Substitutions in an antibody Fv directed at a Marinoscillum GNAT family N-acetyltransferase

Target, the GNAT family N-acetyltransferase from Marinoscillum (residues unprefixed): MSFEPMHQNVEKSQFELNHKGHTALLLYKQNKGSKRIYLVHTEVPEAIQNEGVGQQLVKEALDFVVQNELKVVPLCPLVIAYLKRHPAYHGVIDESSKKDFVR

Starting Fv (heavy chain H: and light chain L:, each numbered sequentially): VH: QVQLVESGGGVVQPGRSLRLSCAASGFTFSSYQMHWVRQAPGKGLEWVALIDYDGDETYYADSVKGRFTISRDNSKNTVYLQVNTLRAEDTALYYCARYYSEEGTIDNGSLDYWGQGTLVTVSS VL: QSVLTQPPSVSAAPGQMVTISCSGSSSNIGVNHVSWYQHLPGTAPKLLIYDNNKRPSGIPDRFSGSKSGTSVTLGITGLQTGDEADYYCGTWEVILDRWVFGGGTKLTVL

Folding the sequences together gives this model.
């Protein structure tokens, strides 16, 4: 329910969320000078699975995208599923992927 | 007019090295990402390496990673490919190509101008 | 095995039409623009189509491109003997951090 804030690990190109002594991550790729950010892969340690950590991490990553005026290219299944359930974020989906989220 | 002229190819023994050069003219070289692409006899095009406009980022095909080094000298309008530890399968015509993207990034662009190529033959 | 899959060859008579397919995945064609290249024997490759369906200056409109999902198609109408060449699709593969070409398609004009 209450989570520590996500942080960006720029060196490893991933967002991280610490919960109960474990770290969940969302790997991203962003090319130099690009406004496109690919959200590639999510890992949630087994010890903290099914506690909403993955969904919270995706939410905070999308909030980062909004705050930094980026466009998201969703490759991670968890991000794709989250976006399908949360139309409020559709404005930050890159044009390459928008067709997947109509309706 | 955009021109790209490769040089430095030749016949070499396995395990030896060559330095390929690509001299560019007719455009602002320091604004463009540059690629090397090769074609072995009877084979298709194989992408080899790229270098971004200022030389800060480089990427390589798995087949050449660790053996080849791409570099550039923007003051000489030249991109280089150092090809080390050559193998028979490195025999190919090596092309230099300019990459253009509207946003100036390594994705969503295309290889819009190509040189004529320089031949590397790796033979005993 | 190429990341981008093309048929090895296609053929048709002068004046006819062909299509050349190029199939990829969500991490390349699905999210990045695709370009097509013509490689005539004894010449340098030439950009034929960029941004999935756009033609550079000097490329006639009988060459066209389209994209659907993770696949693209090159269309050539009014075939001429000078169109005999190898044709390649190319795009950025974001997971592998590299540019990729299809295996190439040899067009024969009978």
């Amino acid at each position: 329910m209450s989570f520590e804030p996500m942080h960006q690990n720029v060196e490893k190109s991933q967002f991280e969320l610490n919960h109960k002594g474990h770290t969940a991550l969302l790997l991203y790729k962003q090319n130099k000078g690009s406004k496109r950010i690919y959200l590639v892969h999510t890992e949630v340690p087994e010890a903290i699975q099914n506690e909403g950590v993955g969904q919270q991490l995706v939410k905070e990553a999308l909030d980062f995208v909004v705050q930094n005026e980026l466009k998201v290219v969703p490759l991670c299944p968890l991000v794709i599923a989250y976006l399908k359930r949360h139309p409020a974020y559709h404005g930050v989906i890159d044009e390459s992927s928008k067709k997947d989220f109509v309706r | 007019q955009v021109q790209l002229v490769e040089s430095g190819g030749g016949v070499v023994q396995p395990g030896r090295s060559l330095r390929l050069s690509c001299a560019a003219s007719g455009f602002t070289f320091s604004s463009y990402q540059m690629h090397w692409v090769r074609q072995a006899p009877g084979k298709g095009l194989e992408w080899v390496a790229l270098i971004d406009y200022d030389g800060d980022e480089t990427y390589y095909a798995d087949s050449v990673k660790g053996r080849f080094t791409i570099s550039r000298d923007n003051s000489k309008n030249t991109v280089y490919l150092q090809v080390n530890t050559l193998r028979a399968e490195d025999t190919a015509l090596y092309y230099c190509a300019r990459y253009y993207s509207e946003e100036g990034t390594i994705d969503n662009g295309s290889l819009d101008y190509w040189g004529q190529g320089t031949l590397v033959t790796v033979s005993s | 095995q190429s990341v981008l899959t093309q048929p090895p060859s296609v053929s048709a008579a002068p004046g006819q039409m062909v299509t050349i397919s190029c199939s990829g995945s969500s991490s390349n064609i699905g999210v990045n623009h695709v370009s097509w290249y013509q490689h005539l024997p004894g010449t340098a490759p030439k950009l034929l189509i960029y941004d999935n369906n756009k033609r550079p200056s000097g490329i006639p409109d009988r060459f066209s491109g389209s994209k659907s999902g993770t696949s693209v198609t090159l269309g050539i109408t009014g075939l001429q003997t000078g169109d005999e060449a190898d044709y390649y699709c190319g795009t950025w593969e974001v997971i592998l951090d590299r540019w990729v070409f299809g295996g190439g398609t040899k067009l024969t004009v009978l």

All structures and binding outcomes were computational predictions, and none was measured.

Candidate 1. The substitutions H:Thr105Ser, H:Asn108His and L:Val31Ser were together predicted to destabilize binding relative to the starting design, which remained the incumbent. H:His108 gained a hydrogen bond and packing with target Arg36, but both serines gave up contact. H:Ser105 only grazed Ser34, against which the threonine had rested. L:Ser31 kept the backbone hydrogen bond to Arg36 but lost the one to Ser96, along with the packing on Val73. These losses probably outweighed what the histidine added.

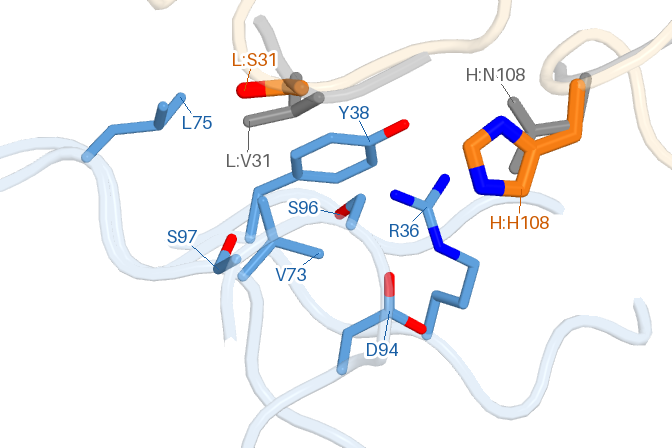
L:Val31Ser and H:Asn108His near target Arg36, Val73 and Ser96, with old side chains gray, new ones orange and target residues blue. Throughout, dashed lines are the polar contacts of just the one model drawn; the discussion ignores those that don't recur across predictions.

Candidate 2. With H:Tyr53Ala, H:Asp54Thr and L:Trp92Gln, computed affinity was far lower than the incumbent's. No reliable bound arrangement emerged, so only the former contacts could be interpreted. H:Tyr53 had lain against target Lys32, H:Asp54 had formed a salt bridge with it, and L:Trp92 had brushed Asn31. Depriving the lysine of both a packing surface and a countercharge was plausibly costly, although the missing tryptophan may also have mattered.

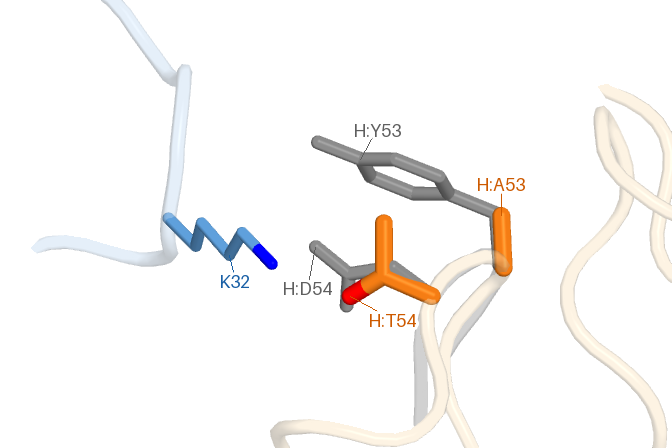
H:Asp54Thr and H:Tyr53Ala beside target Lys32, overlaid on the incumbent's pose.

Candidate 3. Checked in silico, H:Asn108Arg with L:His33Asp looked like an upgrade, and the pair was carried forward. H:Arg108 packed against target Arg36, which the asparagine had scarcely reached, although this brought like charges together. Arginines can stack through their flat guanidinium groups, which may have made the proximity tolerable. Neither residue at L:33 contacted the target consistently, while nearby L:Val31 gained packing on Tyr38. The contributions of the two substitutions could not be separated.

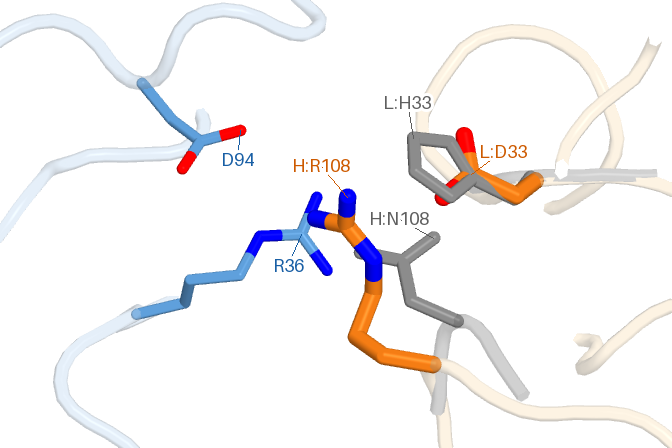
H:Asn108Arg and L:His33Asp with target Arg36 and Asp94.

Candidate 4. Had L:Ser27Ala, L:Gly30Arg and L:Trp92Phe been adopted, the target would have been held far more weakly, according to the prediction. L:Arg30 formed a new salt bridge with target Asp100, and positions L:27 and L:92 stayed in marginal contact with Leu75 and Asn31, respectively. Elsewhere, L:Val31 exchanged packing on Tyr38 for Leu75, and both L:Val94 and L:Ile95 lost their backbone hydrogen bonds to Lys29. This suggested a disturbance of CDR-L3 that the new charge pair could not offset.

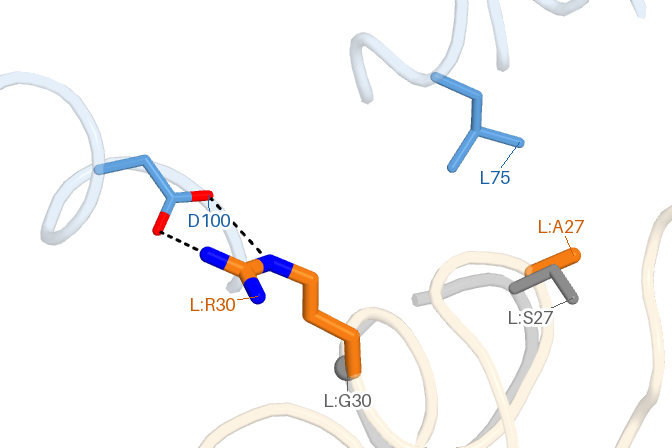
L:Gly30Arg and L:Ser27Ala with target Leu75 and Asp100.

Candidate 5. The combination of L:Gly30Asp, L:Ile95Phe and L:Asp97Trp was modelled as strongly destabilizing for binding and was discarded. Its placement on the target was uncertain. In the incumbent, L:Ile95 had packed on target Val40 and made a backbone hydrogen bond to Lys29, while L:Asp97 had paired with that lysine's charge. Tryptophan could not supply this salt bridge, and the new aromatic rings may have crowded the loop.

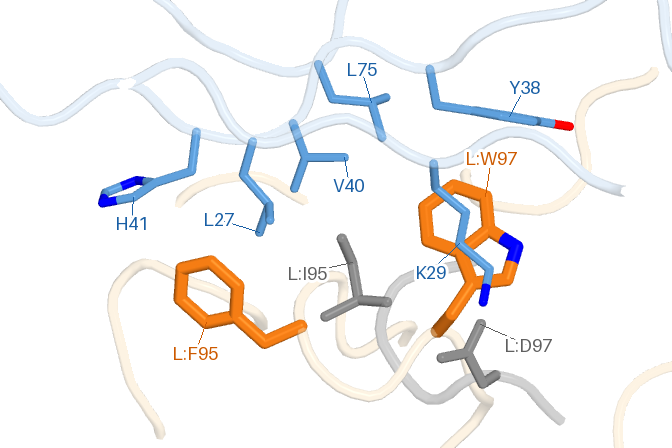
L:Asp97Trp and L:Ile95Phe near target Lys29, Tyr38, Val40 and Leu75.

Candidate 6. The predicted affinity of the H:Asp54Arg, H:Ile106Leu and H:Asp107Tyr variant fell far below that of the incumbent. No dependable complex was obtained. H:Asp107 had tied together target Asn31 and Tyr38 by hydrogen bonds and Arg36 by a salt bridge, a role poorly suited to a bulky, neutral tyrosine. H:Arg54 reversed a charge that had complemented Lys32. Either could have explained the result, leaving unknown the effect of leucine at H:106, where isoleucine had rested on Asn31.

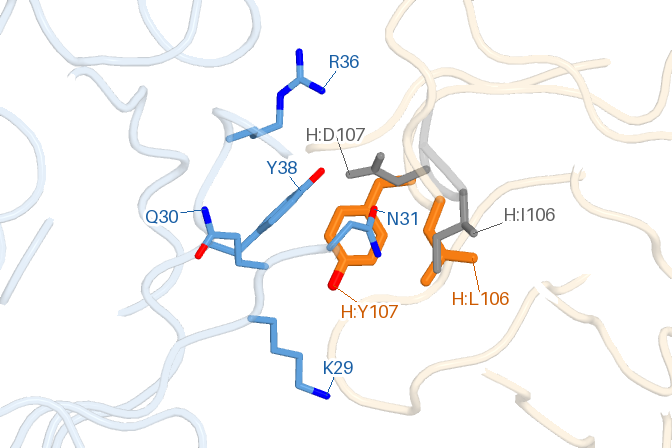
H:Asp107Tyr and H:Ile106Leu near target Asn31, Arg36 and Tyr38.

Candidate 7. In silico, H:Thr105Asn, L:Val94Tyr and L:Asp97Trp amounted to a large downgrade, and the incumbent stood. The new contacts could not be assigned with confidence. Previously, H:Thr105 had packed on target Ser34, and L:Val94 had sat against Tyr38 while making a backbone hydrogen bond to Lys29. As in candidate 5, CDR-L3 lost the aspartate that paired with Lys29 and acquired aromatic bulk, so lost charge and crowding were both possible causes.

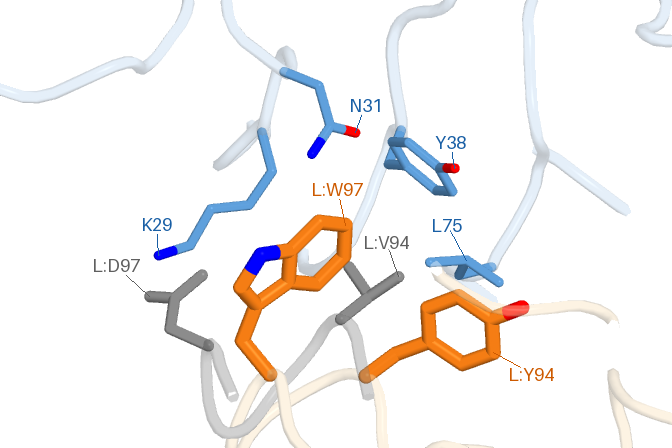
L:Val94Tyr and L:Asp97Trp near target Lys29, Asn31, Tyr38 and Leu75.

Candidate 8. Adopting H:Gln33Asn, H:Ile106Val and L:Gly30Arg was expected to tighten the hold on the target, and this candidate became the incumbent. Where glycine had merely skimmed target Ser96, the long, cationic L:Arg30 reached Asp100 to form a salt bridge. H:Val106 preserved the packing on Asn31, and H:33 remained without lasting contact. L:Val31 gained a backbone hydrogen bond to Ser96 and lost its packing on Tyr38. The salt bridge was a likely contributor, though not isolated, and the result suggested that candidate 4 had suffered from the arginine's companion substitutions.

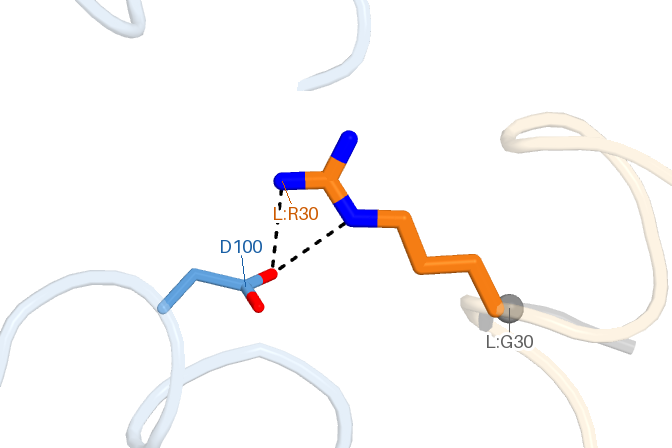
L:Gly30Arg with target Asp100.

Candidate 9. For H:Tyr59Leu with H:Asp107Thr, the computed verdict was a severe destabilization of binding, and neither was kept. The Fv could not be positioned reliably. H:Tyr59 had made only glancing contact with target Asn31, whereas H:Asp107 had engaged Asn31, Arg36 and Tyr38. Removal of the carboxylate was therefore the likelier cause. Together with candidate 6, this suggested that neither a small nor a large neutral side chain could replace it.

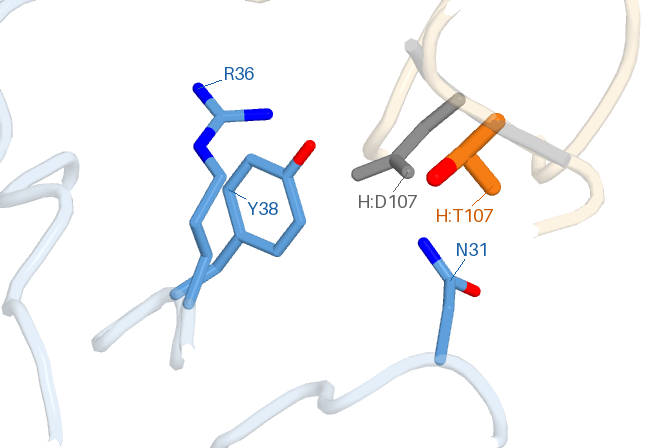
H:Asp107Thr with target Asn31, Arg36 and Tyr38, overlaid on the incumbent's pose.

Candidate 10. The H:Arg108Tyr and L:Val94Trp variant had a much lower modelled affinity than the incumbent. H:Tyr108 still packed on target Arg36, now without the like charge. L:Trp94 spread over Lys29 and Val40 as well as the valine's packing partners, Tyr38 and Leu75, but the backbone hydrogen bonds from L:94 and L:95 to Lys29 disappeared. The large ring may have pushed the loop out of register, and broader contact apparently did not compensate.

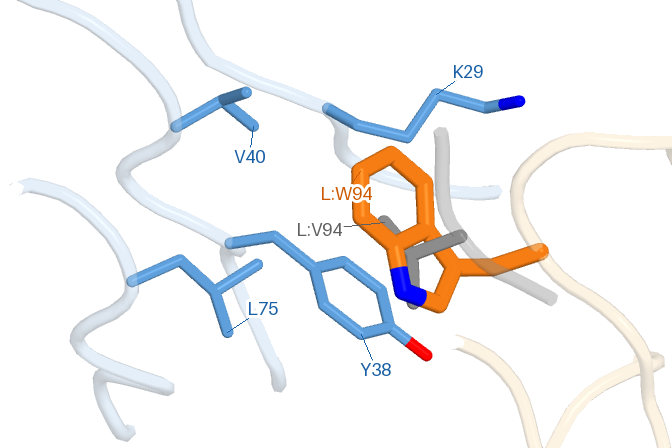
L:Val94Trp among target Lys29, Tyr38, Val40 and Leu75.

Candidate 11. Evaluated computationally, H:Arg108Lys with L:Arg30Tyr looked like a downgrade and was set aside. H:Lys108 reproduced both the packing and the like-charge proximity with target Arg36. L:Tyr30 leaned on Asp100 and hydrogen-bonded to it, but the salt bridge was gone, as was the backbone hydrogen bond from L:Val31 to Ser96. The acidic Asp100 seemed better served by a positive partner than by a neutral donor.

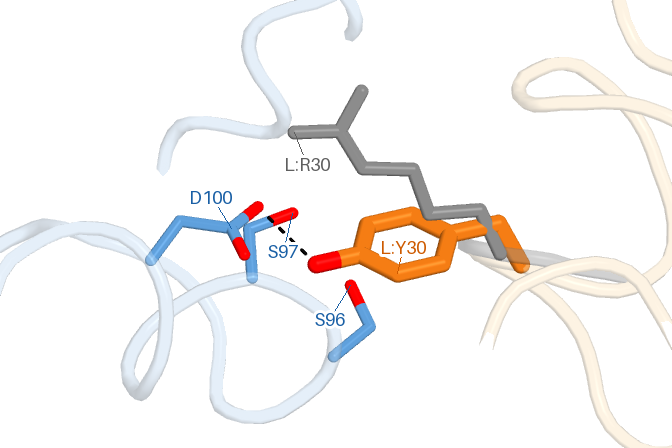
L:Arg30Tyr near target Ser96, Ser97 and Asp100.

Candidate 12. With L:Val31Ala, L:Trp92Tyr and L:Asp97Thr, the target was predicted to be held far more weakly than by the incumbent. L:Ala31 retained the backbone hydrogen bond to target Arg36 but lost the one to Ser96, and its methyl group no longer reached the hydrophobic Val73 and Leu75. L:Thr97 reduced the salt bridge with Lys29 to a hydrogen bond. L:Tyr92 gained a hydrogen bond to Asn31, which appeared insufficient to repay the lost packing and charge pairing.

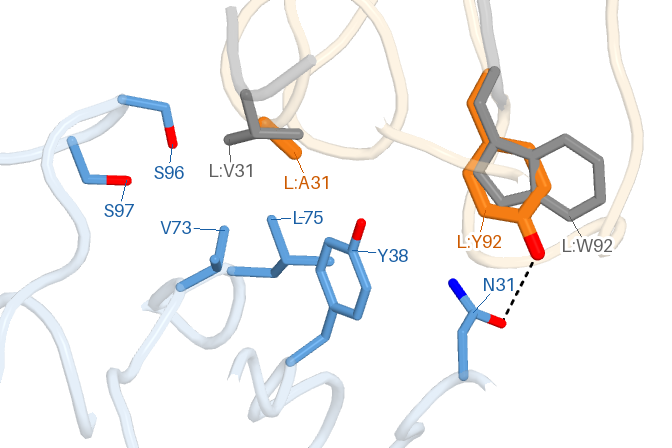
L:Val31Ala and L:Trp92Tyr near target Asn31, Tyr38, Val73 and Leu75.

Candidate 13. The set H:Glu57Trp, H:Val106Gln and L:Ile95Val was computed to be roughly neutral for binding and was not carried forward. H:Trp57 maintained packing on target Lys32, H:Gln106 added a hydrogen bond to the packing on Asn31, and L:Val95 kept the backbone bond to Lys29. Salt bridges appeared from H:Glu103 to Arg36 and from H:Arg108 to Asp94, and H:Thr105 came to rest on Asn31. However, L:Val31 and L:Asn32 lost hydrogen bonds to Arg36, as did L:Val94 to Lys29. Heavy-chain gains and light-chain losses seemed to cancel.

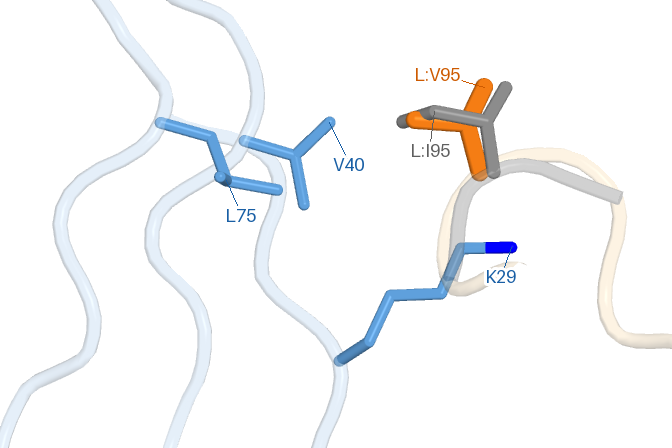
L:Ile95Val with target Lys29, Val40 and Leu75.

Candidate 14. For H:Thr105Leu with L:Asn32Gln, expected affinity was about the same as that of the incumbent, which was retained. Leucine took over the packing on target Ser34, and L:Gln32 kept the hydrogen bond to Tyr38 but not the one to Arg36. H:Asp107 traded its hydrogen bond to Asn31 for packing, and H:Tyr53 no longer rested on Lys32. The contacts did not explain why these losses cost so little.

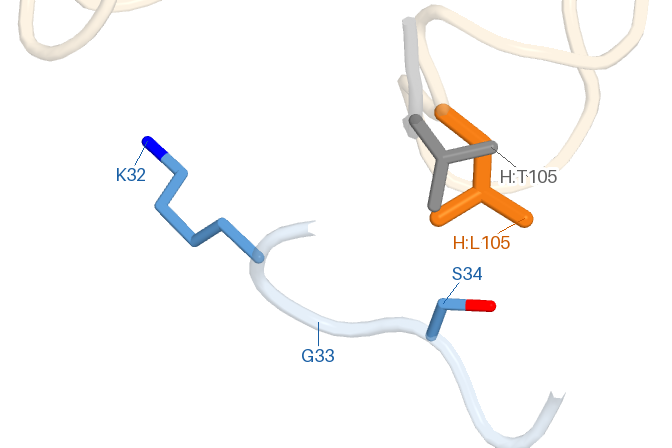
H:Thr105Leu beside target Lys32, Gly33 and Ser34.

Candidate 15. On computational assessment, H:Thr58Lys, L:Asn32Glu and L:Pro56Ala looked like an upgrade and gave the new incumbent. Positions H:58 and L:56 had no persistent target contact before or after. L:Glu32 hydrogen-bonded to target Tyr38 but, despite its charge, did not retain the bond to Arg36. That arginine instead gained a salt bridge with H:Glu103 and a hydrogen bond with H:Thr105, while H:Arg108 paired with Asp94. L:Val31 lost its backbone bonds to Arg36 and Ser96, and H:Glu57 its packing on Lys32. The benefit may have come indirectly through CDR-H3, and no single substitution could be credited.

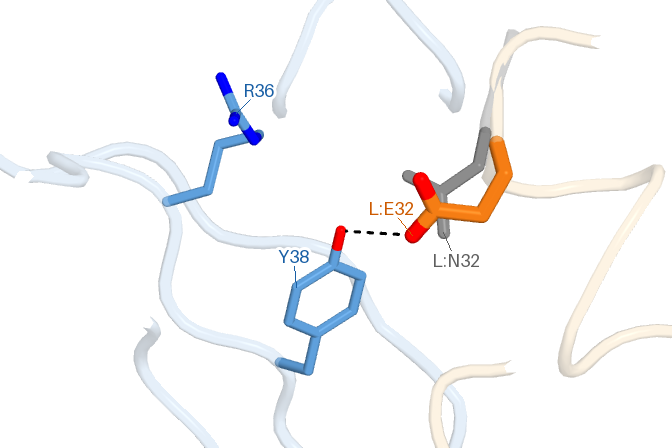
L:Asn32Glu with target Arg36 and Tyr38.

Candidate 16. Had H:Asp56Ser, H:Thr105Asp and L:Arg30Val been accepted, the modelled hold on the target would have been much weaker. H:Ser56 offered target Lys32 a hydrogen bond in place of a salt bridge. L:Val30 only brushed Ser96, giving up the arginine's salt bridge with Asp100 and hydrogen bond to the Pro74 backbone. H:Asp105 left Ser34 and formed a salt bridge with Arg36, but H:Glu103 lost its own. The new acid thus seemed merely to displace another, leaving the other losses uncompensated.

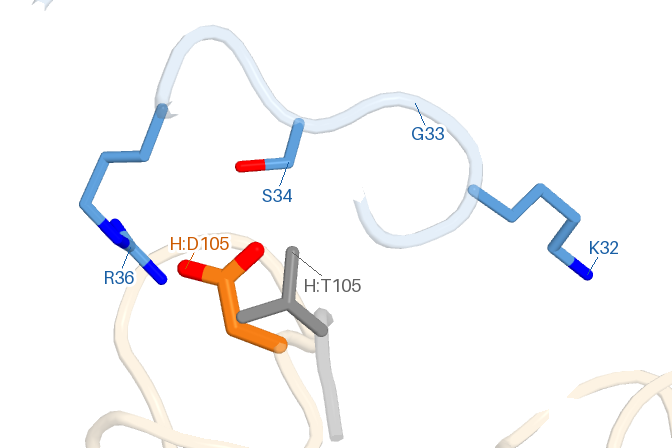
H:Thr105Asp near target Lys32, Ser34 and Arg36.

The best design overall was candidate 15, which was predicted to bind far better than the starting Fv, with a confidently modelled interface. It carried H:Gln33Asn, H:Thr58Lys, H:Ile106Val, H:Asn108Arg, L:Gly30Arg, L:Asn32Glu, L:His33Asp and L:Pro56Ala.

Final Fv: VH: QVQLVESGGGVVQPGRSLRLSCAASGFTFSSYNMHWVRQAPGKGLEWVALIDYDGDEKYYADSVKGRFTISRDNSKNTVYLQVNTLRAEDTALYYCARYYSEEGTVDRGSLDYWGQGTLVTVSS VL: QSVLTQPPSVSAAPGQMVTISCSGSSSNIRVEDVSWYQHLPGTAPKLLIYDNNKRASGIPDRFSGSKSGTSVTLGITGLQTGDEADYYCGTWEVILDRWVFGGGTKLTVL

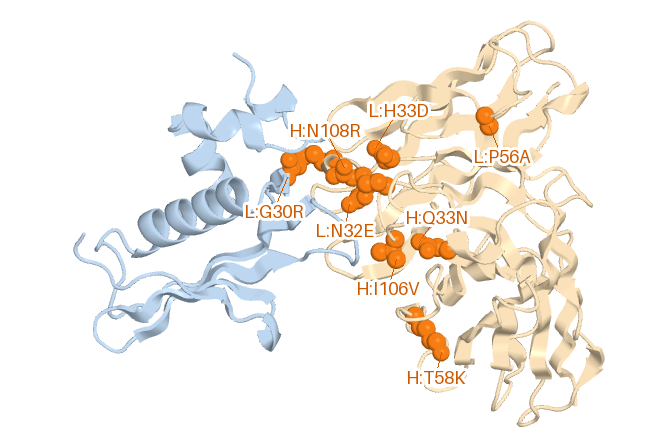
The whole final complex, with the target pale blue, the Fv pale orange and side chains that differ from the start as orange spheres.

Although every candidate combined several substitutions, the predictions broadly favored acidic side chains facing the target's basic ones. H:Asp52, H:Asp54 and H:Asp56 paired with Lys32, with H:Tyr53 packed alongside, and L:Asp97 paired with Lys29. H:Glu103 and H:Asp107 engaged Arg36, the aspartate also bonding to Asn31 and Tyr38. Conversely, arginines at L:30 and H:108 suited target Asp100 and Asp94.

Medium-sized aliphatic residues were favored at L:31, L:94 and L:95, where they covered target Tyr38, Val40, Val73 and Leu75 while leaving CDR-L3 its backbone hydrogen bonds to Lys29. Positions H:57, H:105 and H:106 appeared more permissive, as did L:32 among polar residues able to bond to Tyr38. The predictions disfavored candidates that removed the established charge pairs, shrank L:Val31, replaced L:Trp92, or placed large aromatic rings at L:94, L:95 or L:97.